# Mutating a minibinder against a GNAT N-acetyltransferase

The target is a GNAT superfamily N-acetyltransferase from Pseudonocardiaceae. Its binding site comprises a helix, an adjacent strand and nearby loops, which a 94-residue minibinder approaches with a four-stranded sheet and an N-terminal loop.

Target sequence: MSTVTVRRATAASADVVADMWVRAAAALARAGLDQWQYPVKLHNIHAAIAAGTCWLASDSFGAIVGTITLDQDADPEMWPPEDRPADAFYLHRMITEPAAKGVELGSALIDWSARRAVEAGRKWIRLDAWRSNPGLWKYYADRGFELVRVVPHPSGSGACFQRDATIQLGHGPTVRTAA

Starting binder sequence: RRYGRVLKSYEFDLDDDDDEGYRETLYLFFYKNDGLYEVFVVYYVENLETGKGDILVFDLIVSKDEFESAEELAKKAYERFKDEIEEFRERLFE

Modelled complex:
Amino acid sequence: MSTVTVRRATAASADVVADMWVRAAAALARAGLDQWQYPVKLHNIHAAIAAGTCWLASDSFGAIVGTITLDQDADPEMWPPEDRPADAFYLHRMITEPAAKGVELGSALIDWSARRAVEAGRKWIRLDAWRSNPGLWKYYADRGFELVRVVPHPSGSGACFQRDATIQLGHGPTVRTAA
Amino acid sequence: RRYGRVLKSYEFDLDDDDDEGYRETLYLFFYKNDGLYEVFVVYYVENLETGKGDILVFDLIVSKDEFESAEELAKKAYERFKDEIEEFRERLFE
Repeated sequence: MSTVTVRRATAASADVVADMWVRAAAALARAGLDQWQYPVKLHNIHAAIAAGTCWLASDSFGAIVGTITLDQDADPEMWPPEDRPADAFYLHRMITEPAAKGVELGSALIDWSARRAVEAGRKWIRLDAWRSNPGLWKYYADRGFELVRVVPHPSGSGACFQRDATIQLGHGPTVRTAA
Repeated sequence: RRYGRVLKSYEFDLDDDDDEGYRETLYLFFYKNDGLYEVFVVYYVENLETGKGDILVFDLIVSKDEFESAEELAKKAYERFKDEIEEFRERLFE
């Protein structure tokens, strides 16, 4: 997998995004993690699609290999005013298919998100990792993210990470944005 | 509390031949602090009956002389905070 194309999901793709989320939640359960152990929230997927913030990643054969949501909305319980929440783009629901994990698609999608943040004049890319999934904290820490704080968030998330948007690790496939 | 950039991170499954219905993992996140390490220690435990997991966090400040490996430091940290870990784990099984 040498090149991946990302494009905005459409309403016709909502079931694909939901299915990826459901399979990722099942994999988390098999790993003994409590993350995403609730029914898929279709209205949130549709809202992200309608807002143009939900993206699909496909390989050169057109097979869907991942999804990521990238938006500008900061949760004030995680990102208070002193963090300057408007200075960042926020990553949500980054999911890669199992075959794509061996080629570091996740790292490449993070780099892609960082490039979009720079193009929009944002200093940071930010995310919140599930509070009881410290393996995910290690995943982001190993990819140049700073751990800002850990908060007791009612959603179950709360490990707040940020990375300077100018950082490009350069791992994984080349990611292109489709028109 | 801000923690900063992680220099190195480690994950240790706490292998226990007497698994009493839970699984434990210890994470170490190392930060540089002017010749000393600040280490953010994360204890994770999962109740295997319910699938519920939770974390307990501690801070350490150590020098290179106080341990020979990250694994040794993890064992020392577990022992140092053992009473808190056991109390925390008991609450997970309520």

On the target, the helix presents P134, G135, W137, K138, A141 and D142, the strand runs from E146 to V150, and the loops supply G32 to D34, R131 and S132. All structures and binding changes here are computational predictions, not measurements. Each variant is made from the best design so far and compared with it, and mutations always refer to the binder.

## 1. G4L/Y27F/Y44H

In the N-terminal loop, G4 shares a backbone hydrogen bond with target L147. On the sheet, Y27 and Y44 both rest against target P134 and hydrogen-bond to the backbones of G135 and G32, respectively. The combination is predicted to be harmful and yields no reliable binding arrangement. Losing the tyrosine hydroxyls or crowding the loop could be responsible.

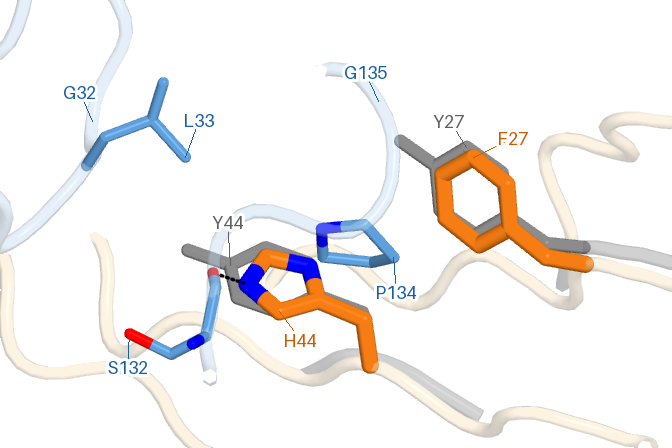
Y44H and Y27F near target G32, P134 and G135, with old side chains gray, new ones orange and target residues blue. Only one of the repeated predictions is pictured each time, with dashes for its possible hydrogen bonds; only those that persist from model to model count as bonds in the text.

## 2. Y3E

Loop residue Y3 pairs its backbone with target L147 and lies against L147 and R149. With glutamate, predicted binding is greatly reduced, and the binder's placement becomes uncertain. An acid might seem to suit the nearby arginine, but the ring's broad packing surface probably matters more.

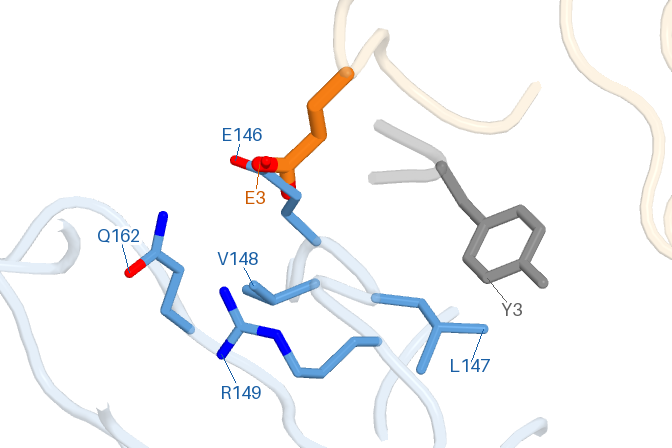
Y3E overlaid on the earlier pose, beside target L147, V148 and R149.

## 3. R1Q/F29V/E46D

Terminal R1 grazes target V148 and R149. F29, on strand 2, sits against target W137, K138 and A141, while E46, on strand 3, meets G32. The variant scores below the starting design and lacks a dependable pose. Valine may be too short to cover the helix, although the other mutations could contribute.

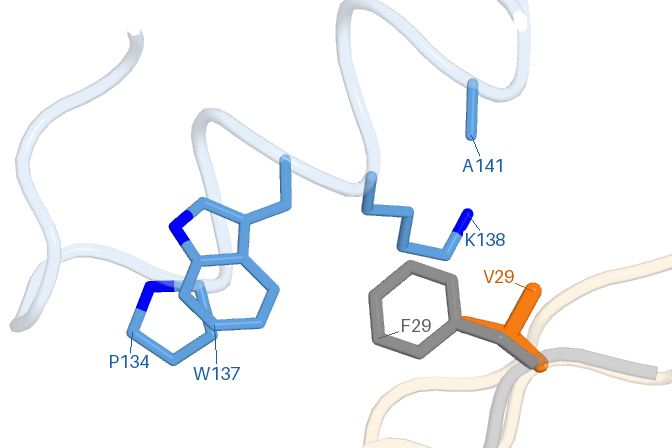
F29V overlaid on the earlier pose, with target W137, K138 and A141.

## 4. G4Y

This mutation changes only the glycine whose backbone bonds to target L147. It is computed to be unfavorable, and no new contacts can be assigned. Close approach to the target strand may depend on glycine's small size or backbone freedom.

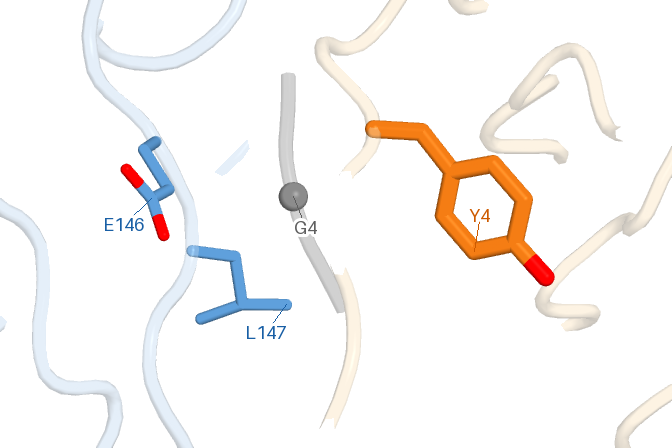
G4Y overlaid on the earlier pose, beside target E146 and L147.

## 5. F29Q

Glutamine replaces the ring that covers target W137, K138 and A141. The mutation is predicted to destabilize the complex, whose geometry is left unresolved. A flexible, polar amide is probably a poor partner for tryptophan, alanine and the hydrocarbon stem of lysine.

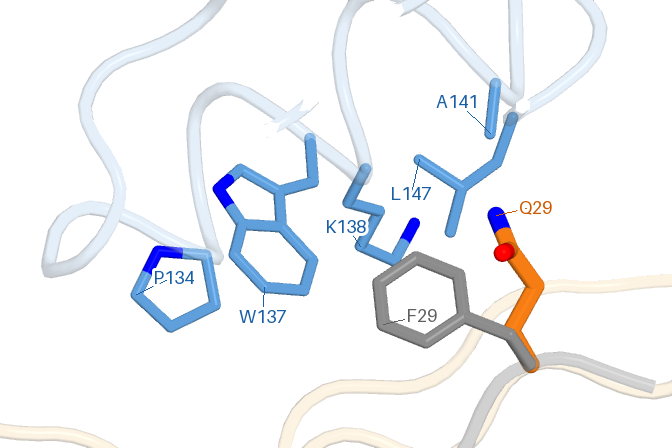
F29Q overlaid on the earlier pose, facing target W137, K138 and A141.

## 6. F29Y

Here the same ring, against the same target helix, gains a hydroxyl. This is predicted to be harmful, with no well-defined pose. Aromaticity alone thus seems insufficient: the patch may lack room or a hydrogen-bond partner for the added group.

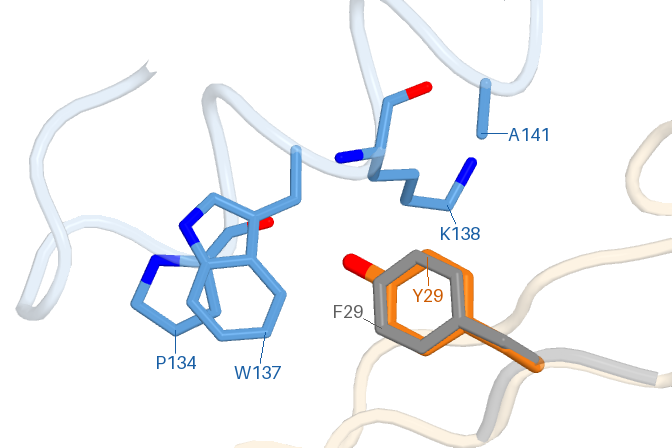
F29Y overlaid on the earlier pose, near target P134, W137, K138 and A141.

## 7. V57E

V57, on strand 4, has no persistent contact with the target. Glutamate greatly improves predicted binding, and this variant becomes the best design so far. E57 forms a salt bridge with target R131, suggesting that its added reach and charge outweigh the loss of a hydrogen bond between binder S9 and target K138.

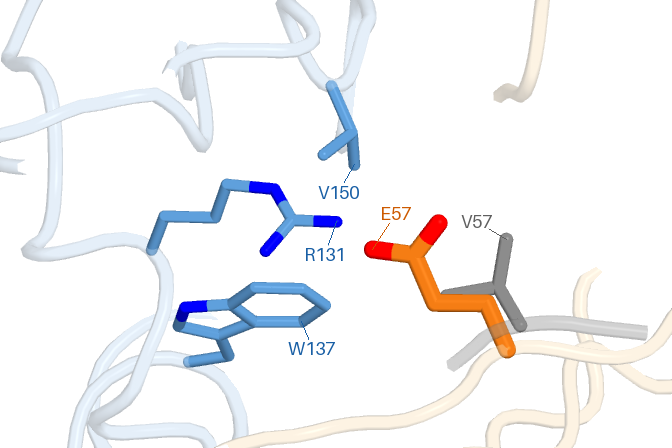
V57E with target R131, W137 and V150.

## 8. R2Q/E57K

Loop residue R2 now only brushes target V148, while E57 pairs with target R131. The variant scores far below the best design so far. Q2 makes marginal contact with target V148 and R149, as K57 does with W137 and V150. Replacing the salt bridge with a like charge is the likeliest cause, though it is not tested alone.

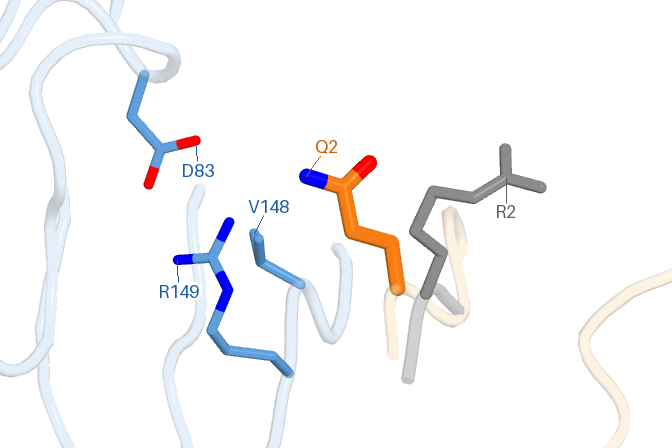
R2Q with target D83, V148 and R149.

## 9. R2L/Y44H

R2 skims target V148, and Y44, on strand 3, bonds to the target's G32 backbone while covering L33 and P134. Predicted binding is essentially unchanged, and neither mutation is kept. L2 settles against V148, whereas the smaller H44 retains only P134, so a gain and a loss may cancel.

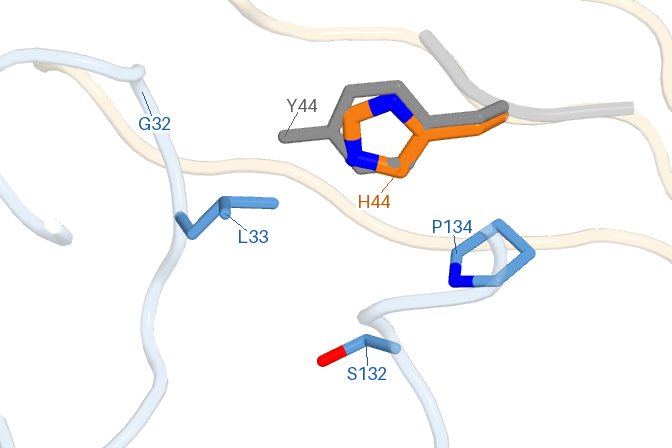
Y44H with target G32, L33, S132 and P134.

## 10. Y44W

Tryptophan replaces the tyrosine that contacts target G32, L33 and P134. The mutation is computed to be favorable and is carried forward. W44 gives up the hydrogen bond to G32 but lies against that residue, L33 and P134. Broad coverage by the larger ring appears to be worth more than the hydroxyl.

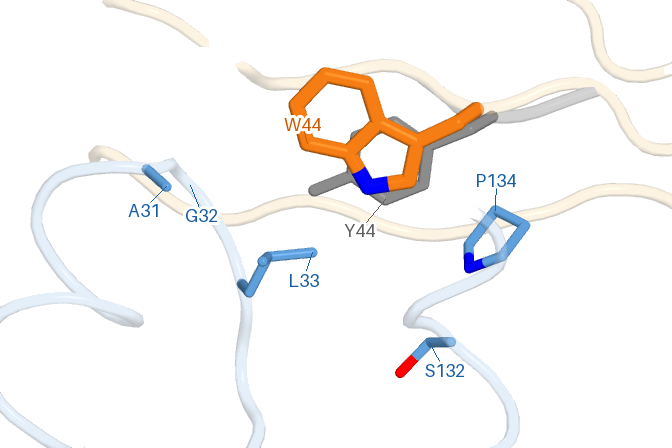
Y44W with target A31, G32, L33, S132 and P134.

## 11. R5K/Y27W/R91K

Loop residue R5 lightly touches target E146, and Y27, on strand 2, covers target P134, G135 and K138. R91, in the binder's helix, makes no lasting target contact. The set is predicted to be strongly harmful, and the binder cannot be placed reliably. The contacts do not explain why such conservative changes cost so much.

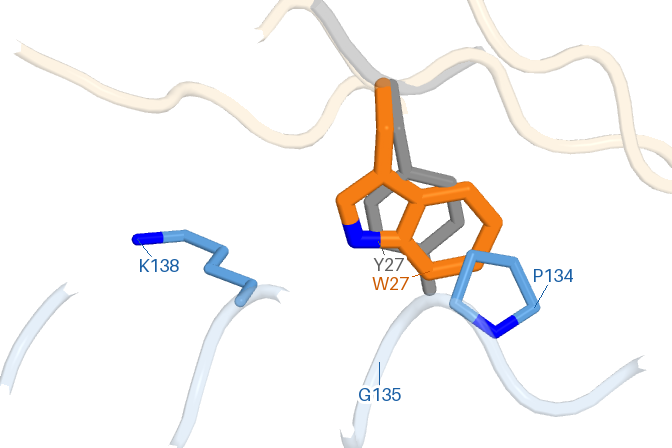
Y27W with target P134, G135 and K138.

## 12. R5H/S9D/G53H/E57W

R5 lies near target E146, and S9, on strand 1, touches target K138 and hydrogen-bonds to D142. On strand 4, G53 bonds to the target's G32 backbone and E57 pairs with R131. Predicted binding is reduced, and the binder adopts a different pose. H53 now engages target E146 to V148 and W57 meets P134 and K138, while H5 and D9 graze G32 and R131, respectively. Bulky rings on strand 4 may be incompatible with the earlier arrangement.

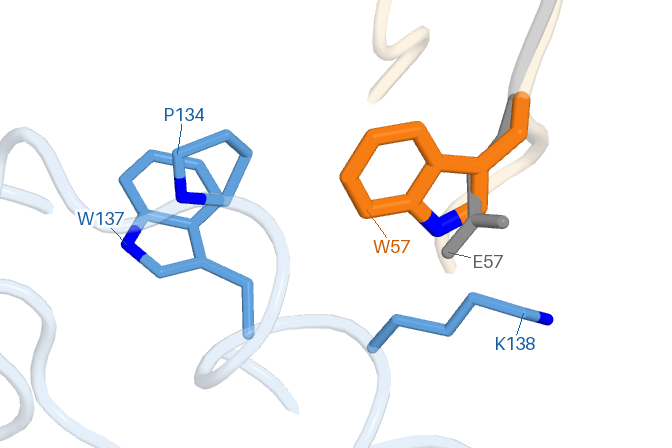
E57W near target P134, W137 and K138, with the old binder overlaid on the variant's pose.

## 13. R2Y/G4D/F29Y

In the best design so far, R2 forms a salt bridge with target D83 and rests on V148, close to the like-charged R149. G4 bonds to target L147, and F29 covers W137 and K138. The variant is computed to be highly unfavorable and has no trustworthy pose. It removes the salt bridge while altering two positions already sensitive to single mutations, so penalties may accumulate.

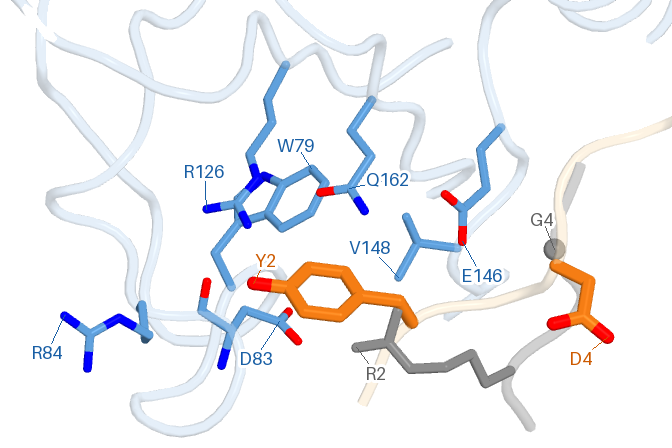
R2Y and G4D overlaid on the earlier pose, near target D83, E146 and V148.

## 14. K8D/F40L/E46N

K8, on strand 1, does not consistently reach the target. On strand 3, F40 contacts target W137, L147 and V150, and E46 touches G32. The combination is predicted to be helpful, and all three mutations are kept. N46 adds a hydrogen bond to the G32 backbone, L40 only brushes W137 and L147, and D8 remains unengaged. The amide, which unlike a carboxylate can donate a hydrogen bond, may offset the lost packing, but its effect is not isolated.

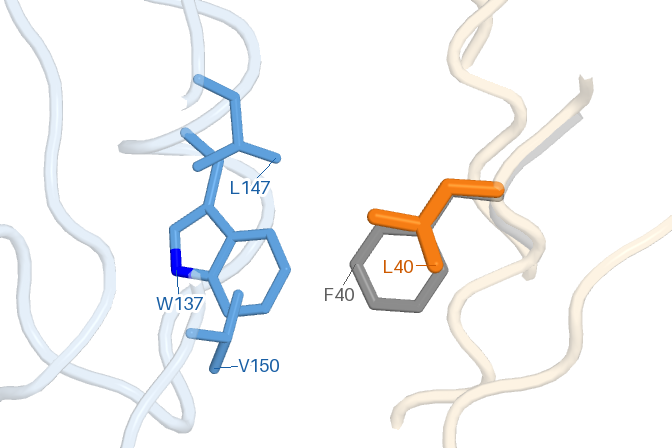
F40L with target W137, L147 and V150.

## 15. S9D/N46Y/G53Y

S9 and N46 hydrogen-bond to target D142 and G32, respectively, while G53 just reaches target D34 and S132. The mutations are predicted to destabilize the complex severely, leaving its contacts undefined. Plausibly, D9 repels D142 and the tyrosines crowd the target loops.

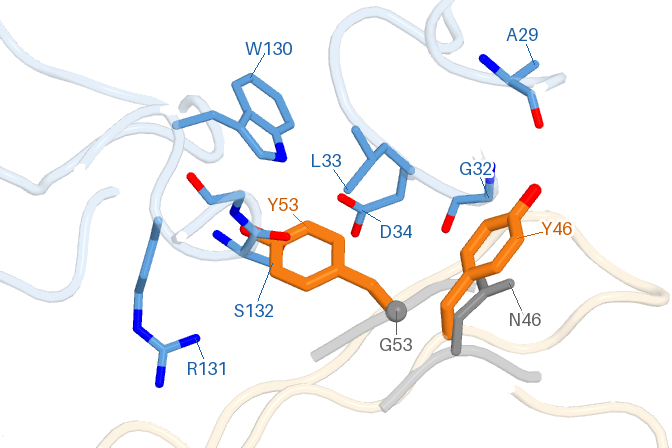
G53Y and N46Y overlaid on the earlier pose, near target G32, D34 and S132.

## 16. I55V/E57L

On strand 4, I55 lies against target R131, S132, P134 and W137. E57 has by now lost its salt bridge and only grazes target W137 and V150. The pair scores above the best design so far and is retained. L57 rests against V150, V55 keeps R131 and P134, and the backbone of binder G53 gains a hydrogen bond to target D34. With the glutamate unpaired, a hydrophobic side chain probably suits this spot better, though V55 may also contribute.

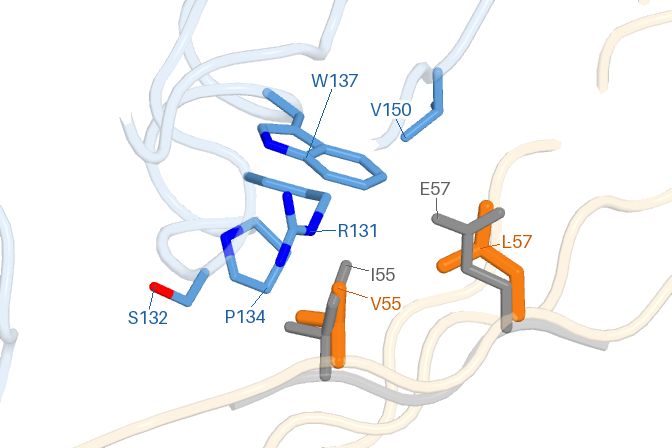
I55V and E57L with target R131, P134, W137 and V150.

## 17. R5K/Y27W/E38S/G53A

R5 brushes target E146, and Y27 covers target P134, G135 and K138 while bonding to the G135 backbone. E38, on strand 3, has no regular target partner, and the G53 backbone bonds to target D34. Predicted binding is improved, and all four mutations are carried forward.

W27 covers the same residues without the hydrogen bond, A53 trades its bond for packing against D34, and contacts at K5 and S38 are unchanged. Binder F29 gains target P134, while S9 loses its bond to D142 and its backbone bond to K138, and E11 leaves K138. Since R5K/Y27W also occurs in the strongly unfavorable variant 11, the accompanying sequence appears decisive.

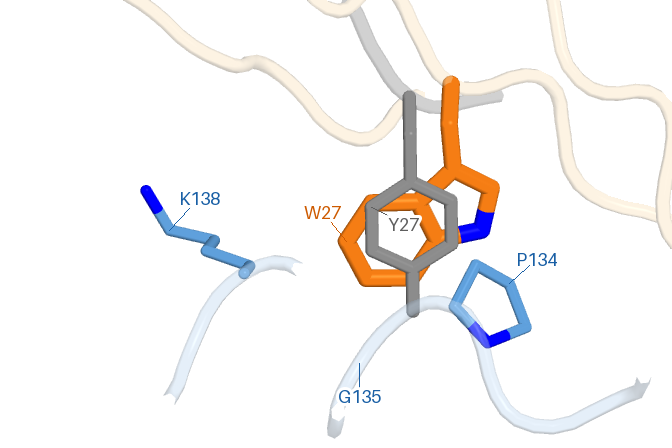
Y27W beside target P134, G135 and K138.

## 18. S9Q/R23I/W27Y/V42I

S9 hydrogen-bonds to target K138, and R23, on strand 2, skims target A31 and G32. W27 covers target P134, G135 and K138, while V42, on strand 3, meets P134 and W137. The variant is predicted to be very harmful. Q9 contacts K138, A141 and D142, I42 keeps valine's partners, and binder N46 regains a bond to target G32. However, I23 disengages, Y27 misses K138, F29 loses P134, and binder D54 loses its salt bridge with target R131. These losses presumably outweigh the gains.

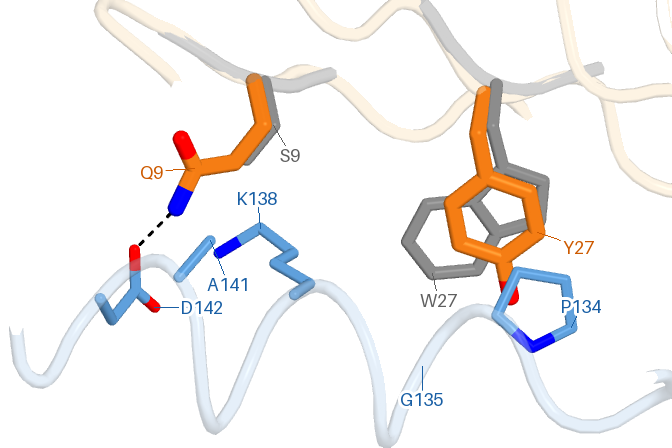
W27Y and S9Q with target P134, G135, K138, A141 and D142.

## The best design and what the target favors

Variant 17 is the best overall, with predicted binding far above that of the starting design. It carries R5K/K8D/Y27W/E38S/F40L/Y44W/E46N/G53A/I55V/V57L, and its interface is modelled with confidence.

Final binder sequence: RRYGKVLDSYEFDLDDDDDEGYRETLWLFFYKNDGLYSVLVVYWVNNLETGKADVLLFDLIVSKDEFESAEELAKKAYERFKDEIEEFRERLFE

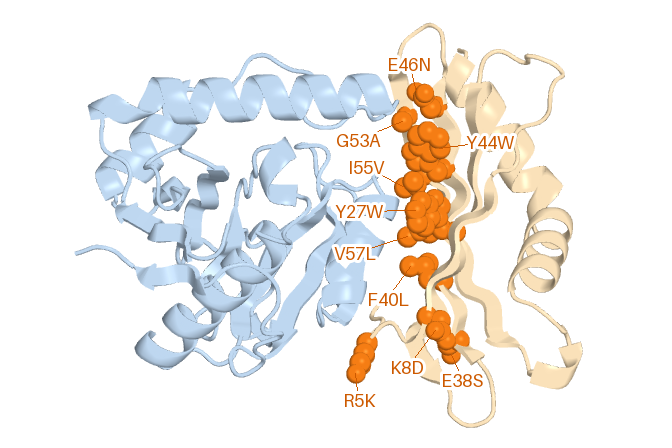
The final complex, with the target pale blue, the binder pale orange and side chains that differ from the start as orange spheres.

The predictions favor a largely hydrophobic sheet face over target P134, W137 and K138, formed by binder W27, F29, V42 and W44. Single mutations support phenylalanine at 29 and tryptophan at 44, whereas tryptophan at 27 is supported only in combination. Along the target strand, the predictions favor a ring at binder position 3 and glycine at 4, whose backbones bond to target V148 and L147.

At the margins, binder R2 and D54 form salt bridges with target D83 and R131, and the compact A53 and V55 fit against the target loops. Position 57 does well with either a glutamate that reaches target R131 or, alongside V55, a leucine that reaches target V150.

The predictions argue against an acid at binder position 3, bulk at 4 and polar groups at 29. On the less direct evidence of combined mutations, they also disfavor aspartate at 9, large rings at 53 and a positive charge at 57.